Mutational study of a nanobody against a RelE/StbE family toxin

The target is a bacterial type II toxin-antitoxin system mRNA interferase toxin of the RelE/StbE family: MDKPCEVYASKRFERQLNKLPRYIQSSIQAWVASVEEEGVRKVRLLKGYHDEPLRGKRRGERSVRLSRAYRLFYTEDEHESFLIIRILEVNKHDY

The starting nanobody, numbered sequentially rather than by an antibody scheme, is: QVKLEESGGGLVQAGGSLRLSCAASGRSIVFYDMGWFRQTPGKERELVAAIGSILGNTHYADSVKGRFTISRDNAKSTVYLQMNSLKPEDTAVYYCAAIRKTLGEEYWGPGTQVTVSS

Predicted structure:
């Protein structure tokens, strides 16, 4: 059985949120809800998200595609009976 | 855990205005649906206004539509209820709530008294 996930926001993400387009805010809401309801491991199976581990300077982080232009970056940490999912930032990709 | 504390209540004449604040501490409220509820003695607590977490969609009880406005400032971890054109029927203890249904979390403040005199 998948461990329950609790999603948290970094201060950087909090400052970004109101500046993001509404459709990106909607995508974030959907992703957060799915992660908390279904678990991050199941949500990773959804092809549209393109959830990938990062390397180099961002090793230990993962990215999720919210749209053609926007990616969400997060970490996963295991804690006893649940997973802590911390959203680090949302960045606009070059398109 | 989220700790909520309301302020801004008090005595006001009918037709007047008050602005309630709900300060949150302990955890960021960015992912919480926030709401204002009110209760008079002997009655159940009723929803007054709600505002969604990320998209900030609002909902109001019919009795307060057009008079009350809910808003949130995530950077200050605060939720507001602007109450205009107050009526004696608005007299109640007003409670702030933070709700995160996906986690089964529900937090409440201790409440602030609003009294509207005729």
């Amino acid at each position: 059985m998948d461990k329950p996930c609790e999603v948290y926001a970094s201060k950087r993400f909090e400052r970004q949120l109101n500046k993001l387009p509404r459709y990106i805010q909607s995508s974030i809401q959907a992703w957060v809800a799915s992660v908390e309801e279904e678990g991050v491991r199941k949500v990773r199976l959804l092809k549209g998200y393109h959830d990938e581990p990062l390397r180099g300077k961002r090793r230990g982080e993962r990215s999720v595609r919210l749209s053609r232009a926007y990616r969400l970056f997060y970490t996963e940490d295991e804690h006893e009976s649940f997973l802590i999912i911390r959203i680090l930032e949302v960045n606009k990709h070059d398109y | 855990q989220v700790k909520l504390e309301e302020s801004g209540g008090g005595l006001v004449q009918a037709g007047g205005s008050l602005r309630l604040s709900c300060a949150a501490s302990g955890r960021s409220i960015v992912f919480y649906d926030m709401g204002w509820f009110r209760q008079t003695p002997g009655k159940e607590r009723e929803l007054v206004a709600a505002i969604g977490s990320i998209l900030g969609n609002t909902h109001y009880a019919d009795s307060v539509k057009g008079r009350f406005t809910i808003s949130r400032d995530n950077a200050k971890s605060t939720v507001y209820l602007q109450m205009n054109s107050l009526k004696p029927e608005d007299t109640a203890v007003y409670y702030c709530a933070a709700i995160r249904k996906t986690l089964g979390e529900e937090y409440w403040g201790p409440g602030t008294q609003v009294t509207v005199s005729s």

All structures and binding effects described here are predicted by computation, and none is measured in the laboratory.

1. In terms of predicted binding, T102->I is a step backward from the starting design, which remains the reference. In CDR3, T102 hydrogen-bonds to target E36 and lies against both E36 and E37. Isoleucine keeps only the contact with E36, suggesting that this acidic patch is poorly served by a purely nonpolar side chain.

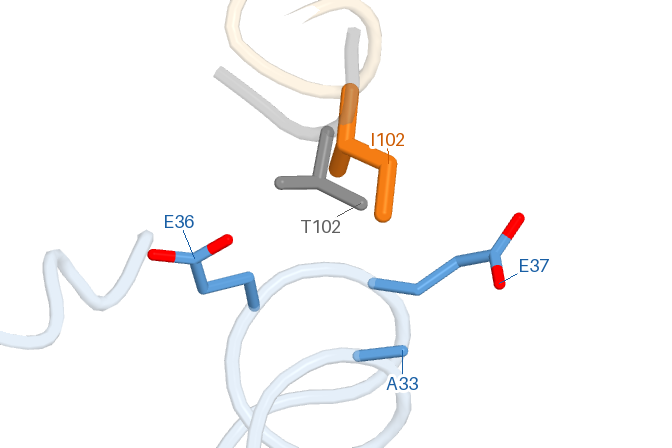
T102->I near target A33, E36 and E37, with the old side chain in gray, the new one in orange and target residues in blue. Here and below, any dashes link polar atoms that lie close in one sampled model; the text goes by what most predictions agree on, which may be fewer bonds.

2. With R27->Q + I54->P + L103->V included, the binder is expected to underperform the reference badly. The mutations touch all three CDRs: R27 rests on target Y8, I54 on target L17, Q25, I28 and Q29, and L103 on target E6 and E36. Each replacement is smaller, and proline also constrains the backbone, but the variant cannot be placed reliably and the cause remains unassigned.

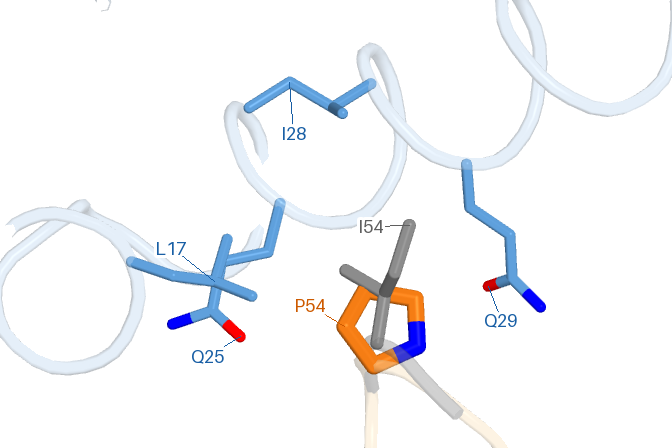
I54->P beside target L17, Q25, I28 and Q29.

3. The R27->M + S28->Y + F31->R variant, modelled with the target, appears to be a far weaker binder and has no dependable binding geometry. In the reference, S28 hydrogen-bonds to target E14, while F31 sits among target V7, Y8, A9, F13, V32 and I87. Burying a charge in that hydrophobic pocket is probably costly, although the other two CDR1 mutations may contribute.

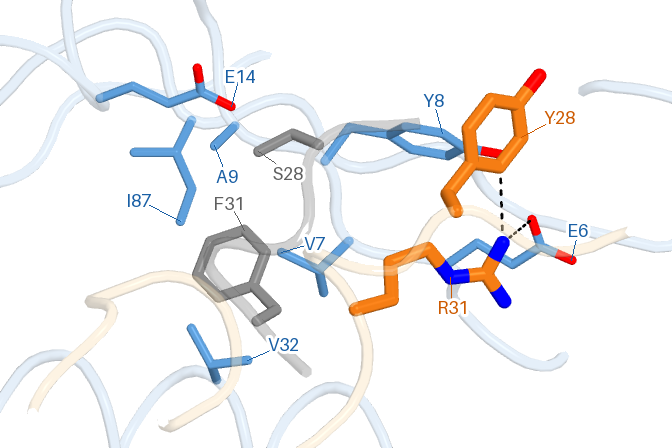
F31->R and S28->Y with target E6, V7, Y8, A9, E14, V32 and I87.

4. Introduced into this binder, S28->F + S53->R + L103->S is a major predicted setback. It removes the hydroxyl that bonds to target E14, adds bulk where S53 only grazes target Q29, and shortens the side chain covering target E6 and E36. No trustworthy complex emerges to distinguish these effects.

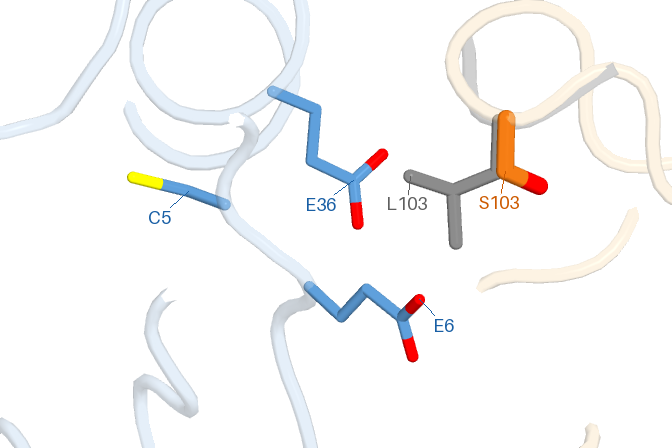
L103->S near target C5, E6 and E36, with the variant superimposed on the reference pose.

5. Under I54->A + L55->D + T102->Y, predicted affinity goes down, and the binder shifts on the target. In CDR2, L55 originally lies along target R22, Q25, S26 and Q29, with a backbone hydrogen bond to R22; D55 makes no lasting contact. A54 moves to target V32 and A33, and Y102 to target P4, E6 and F82. The new contacts seem not to repay the loss of CDR2's hydrophobic grip, though no mutation is isolated.

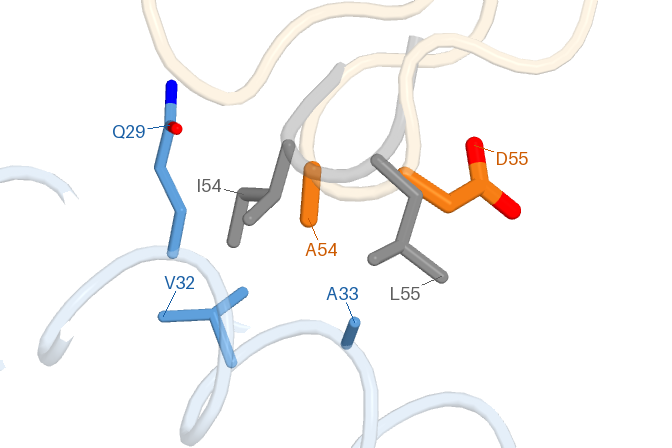
I54->A and L55->D with target Q29, V32 and A33, the old binder superimposed on the new pose.

6. What F31->I does, in the model, is reduce binding sharply, leaving no credible docked arrangement. Because this mutation stands alone, it shows that hydrophobicity at this position is not enough. The pocket around target F13, V32 and I87 apparently needs the reach and flat shape of the aromatic ring.

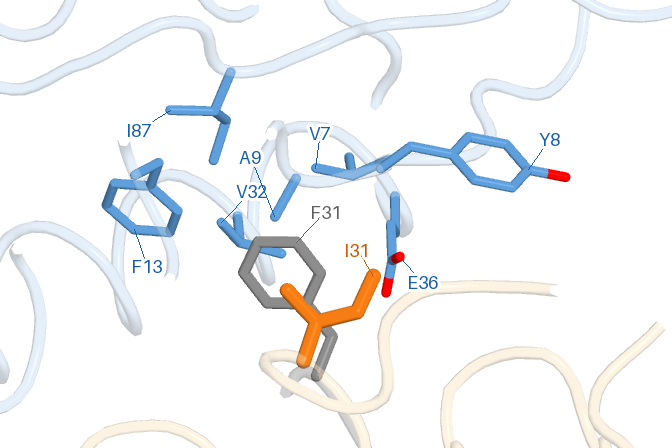
F31->I among target V7, Y8, A9, F13, V32, E36 and I87.

7. In terms of predicted binding, S28->T + I29->V + L103->Y is an improvement, and it becomes the reference. Y103 retains leucine's contacts with target E6 and E36, reaches target Y8, and hydrogen-bonds to target E36 and the V7 backbone. T28 trades serine's bond to target E14 for one to the A9 backbone and nestles against target K11 and E14, while V29 only brushes E14.

Elsewhere, binder V30 gains target F13 and L17, and framework N74 bonds to target N18, although T102 loses its bond to target E36. The new backbone hydrogen bonds plausibly help, but the credit cannot be divided.

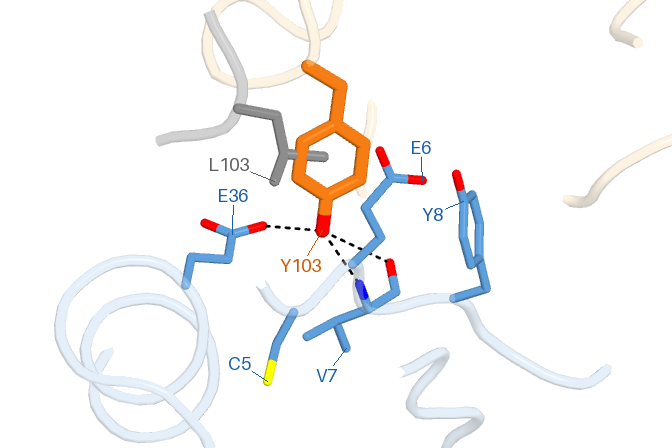
L103->Y beside target C5, E6, V7, Y8 and E36.

8. With Y32->A + S53->I + Y103->D included, the binder is expected to fall far short of the reference, and its placement is uncertain. Binder Y32 and S53 have only marginal contacts, with target Y8 and Q29 respectively. The likeliest culprit is D103, which replaces a well-connected ring with a negative charge where target E6 and E36 could repel it.

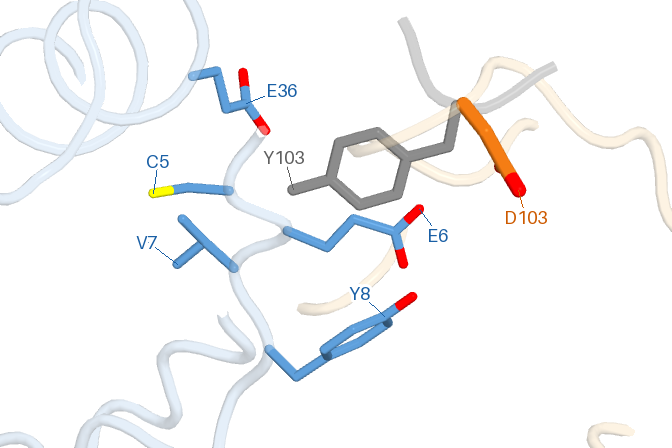
Y103->D near target C5, E6, V7, Y8 and E36, with the variant superimposed on the reference pose.

9. The S53->G + R100->M + Y103->H variant is seemingly a much weaker binder when modelled, with no well-defined complex. In CDR3, R100 forms a salt bridge with target E36 and a hydrogen bond to the target V7 backbone. Methionine can reproduce neither, and histidine is shorter than tyrosine, so both anchors to these residues may fail together. Glycine may also loosen CDR2.

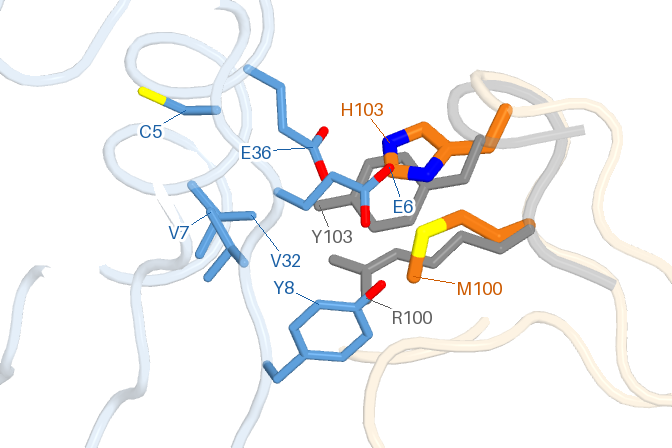
Y103->H and R100->M near target C5, E6, V7, Y8, V32 and E36, with the variant superimposed on the reference pose.

10. Introduced into the reference, T28->S + S53->A + Y103->L is a large setback for predicted binding. S28 returns to target E14 and gives up the A9 backbone, L103 touches only target E6, and A53 skims target Q29 as serine does. T102 recovers its bond to target E36, but framework N74 and S77 lose theirs to target N18 and E14. This partial reversal of round 7 supports the joint value of T28 and Y103, although A53 may have a cost that the contacts do not reveal.

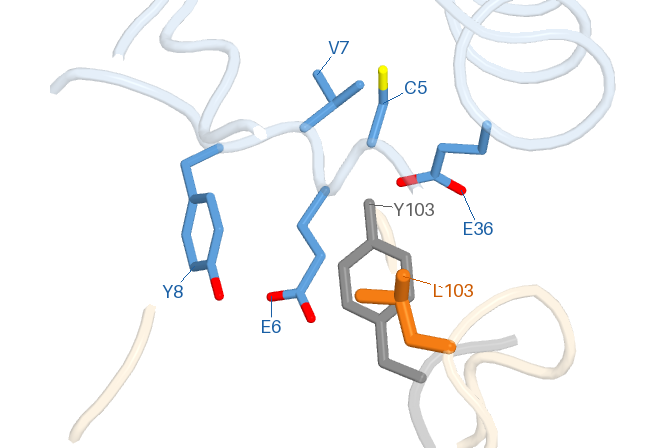
Y103->L beside target C5, E6, V7, Y8 and E36.

11. Under F31->G + L55->N + T102->N, computed affinity falls steeply, and no reliable pose is found. Glycine would leave the pocket around target F13 empty, which could suffice given round 6. Asparagine also removes leucine's nonpolar surface from target R22, Q25 and Q29, whereas T102 has little contact left to lose.

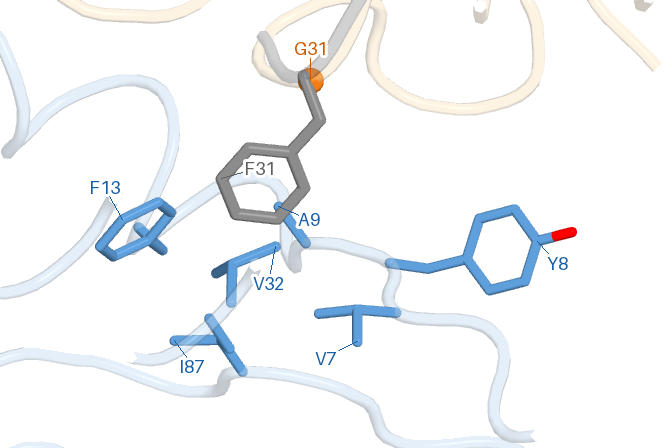
F31->G with target V7, Y8, A9, F13, V32 and I87, the variant superimposed on the reference pose.

12. What R27->K + T28->L + Y32->I does is greatly reduce predicted binding, again without a convincing complex. Leucine lacks the hydroxyl available for bonding to the target A9 backbone and may crowd target K11 and E14. Binder R27 and Y32 both border target Y8, however, so their replacement could matter too.

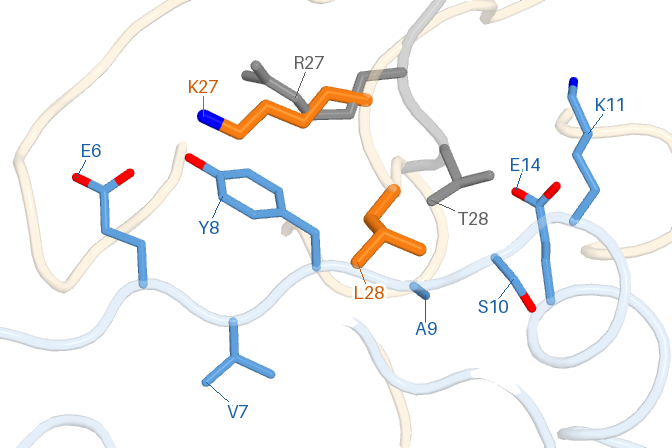
T28->L and R27->K along target E6 to K11 and E14, with the variant superimposed on the reference pose.

13. In terms of predicted binding, G26->P is a long step backward, and the binder no longer docks with any certainty. G26 makes only glancing contact with target K11, so contacts do not explain the result. Proline may instead forbid a backbone conformation that CDR1 needs to present T28, V30 and F31.

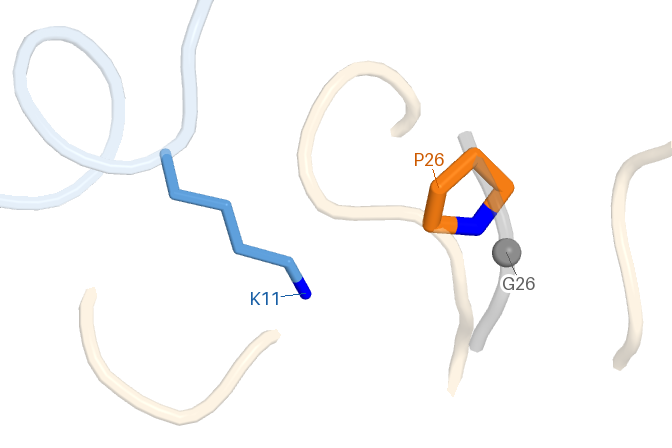
G26->P near target K11, with the variant superimposed on the reference pose.

14. With T102->R included, the binder is expected to outbind the reference, and the mutation is carried forward. Threonine by now scarcely reaches target E36, whereas arginine lies along it, hydrogen-bonds to its backbone and forms salt bridges with target E36 and E37. A long, positive side chain appears to complement this acidic end of the helix as the isoleucine of round 1 cannot.

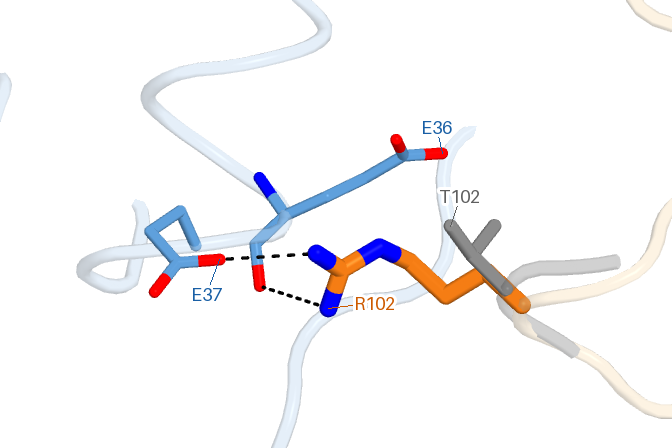
T102->R beside target E36 and E37.

15. The G52->E + N57->D + G104->N variant, modelled with the target, is seemingly a stronger binder and becomes the reference. In CDR2, D57 turns asparagine's faint contact with target R22 into a salt bridge. Binder positions 52 and 104 make no persistent target contact before or after. The charge pair is the natural explanation, though effects on loop shape cannot be excluded.

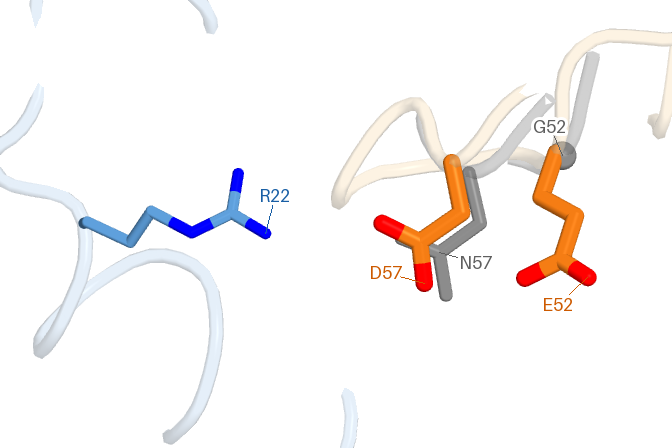
N57->D and G52->E, shown with target R22.

16. Introduced into this binder, G56->S + R100->K + Y103->L is a predicted setback and is not retained. K100 preserves the salt bridge to target E36 but loses the bond to the target V7 backbone. L103 merely rests on target E36, without tyrosine's hydrogen bonds, and S56 hardly reaches target N18. Some CDR1 contacts also recede. Charge alone thus seems an incomplete substitute for anchoring CDR3 to the target strand.

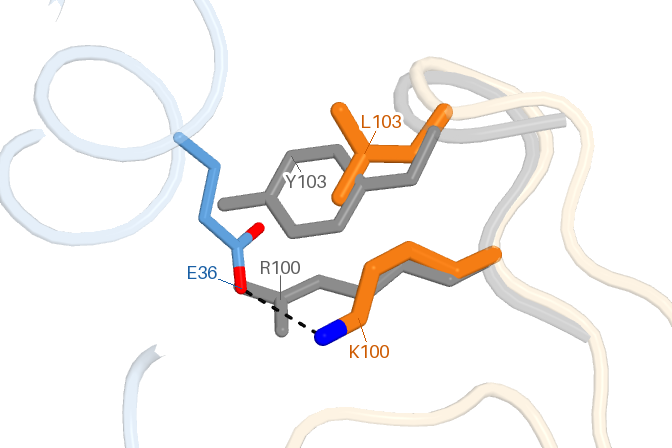
Y103->L and R100->K at target E36, with the old binder superimposed on the new pose.

The best design is that of round 15, which carries S28->T + I29->V + G52->E + N57->D + T102->R + L103->Y + G104->N. It is predicted to bind far better than the starting design, with a confidently modelled interface.

Its sequence is: QVKLEESGGGLVQAGGSLRLSCAASGRTVVFYDMGWFRQTPGKERELVAAIESILGDTHYADSVKGRFTISRDNAKSTVYLQMNSLKPEDTAVYYCAAIRKRYNEEYWGPGTQVTVSS

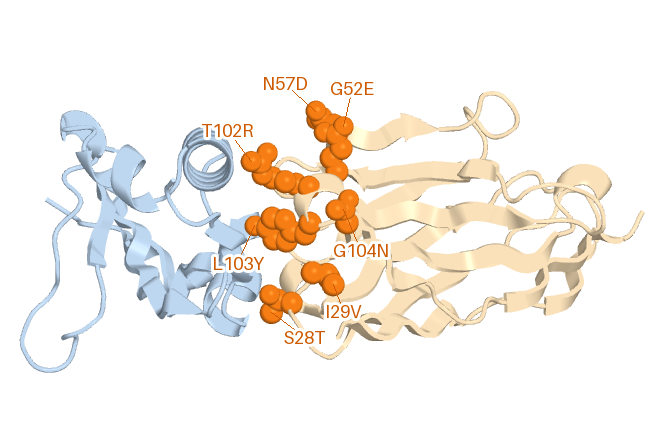
The whole final complex, with the target in pale blue, the binder in pale orange and side chains that differ from the start as orange spheres.

For this target, the predictions favor a hydrophobic center bordered by matched polar groups. In CDR1, they favor phenylalanine at 31 in the pocket around target F13, V32 and I87, with V30 alongside, a small hydroxyl-bearing threonine at 28, and glycine at 26. In CDR2, they favor nonpolar I54 and L55 against the surface spanning target L17 to Q29, and an acid at 57 opposite target R22. In CDR3, they favor arginines at 100 and 102 facing the acidic patch of target E36 and E37, and tyrosine at 103, which joins R100 in bonding to the target V7 backbone.

The predictions argue most directly against isoleucine at binder positions 31 and 102 and proline at 26, each tested alone. Combined mutations suggest also avoiding bulk at 28, charge or a cavity at 31, shortened or polar side chains at 54 and 55, loss of arginine at 100, and small or acidic residues at 103.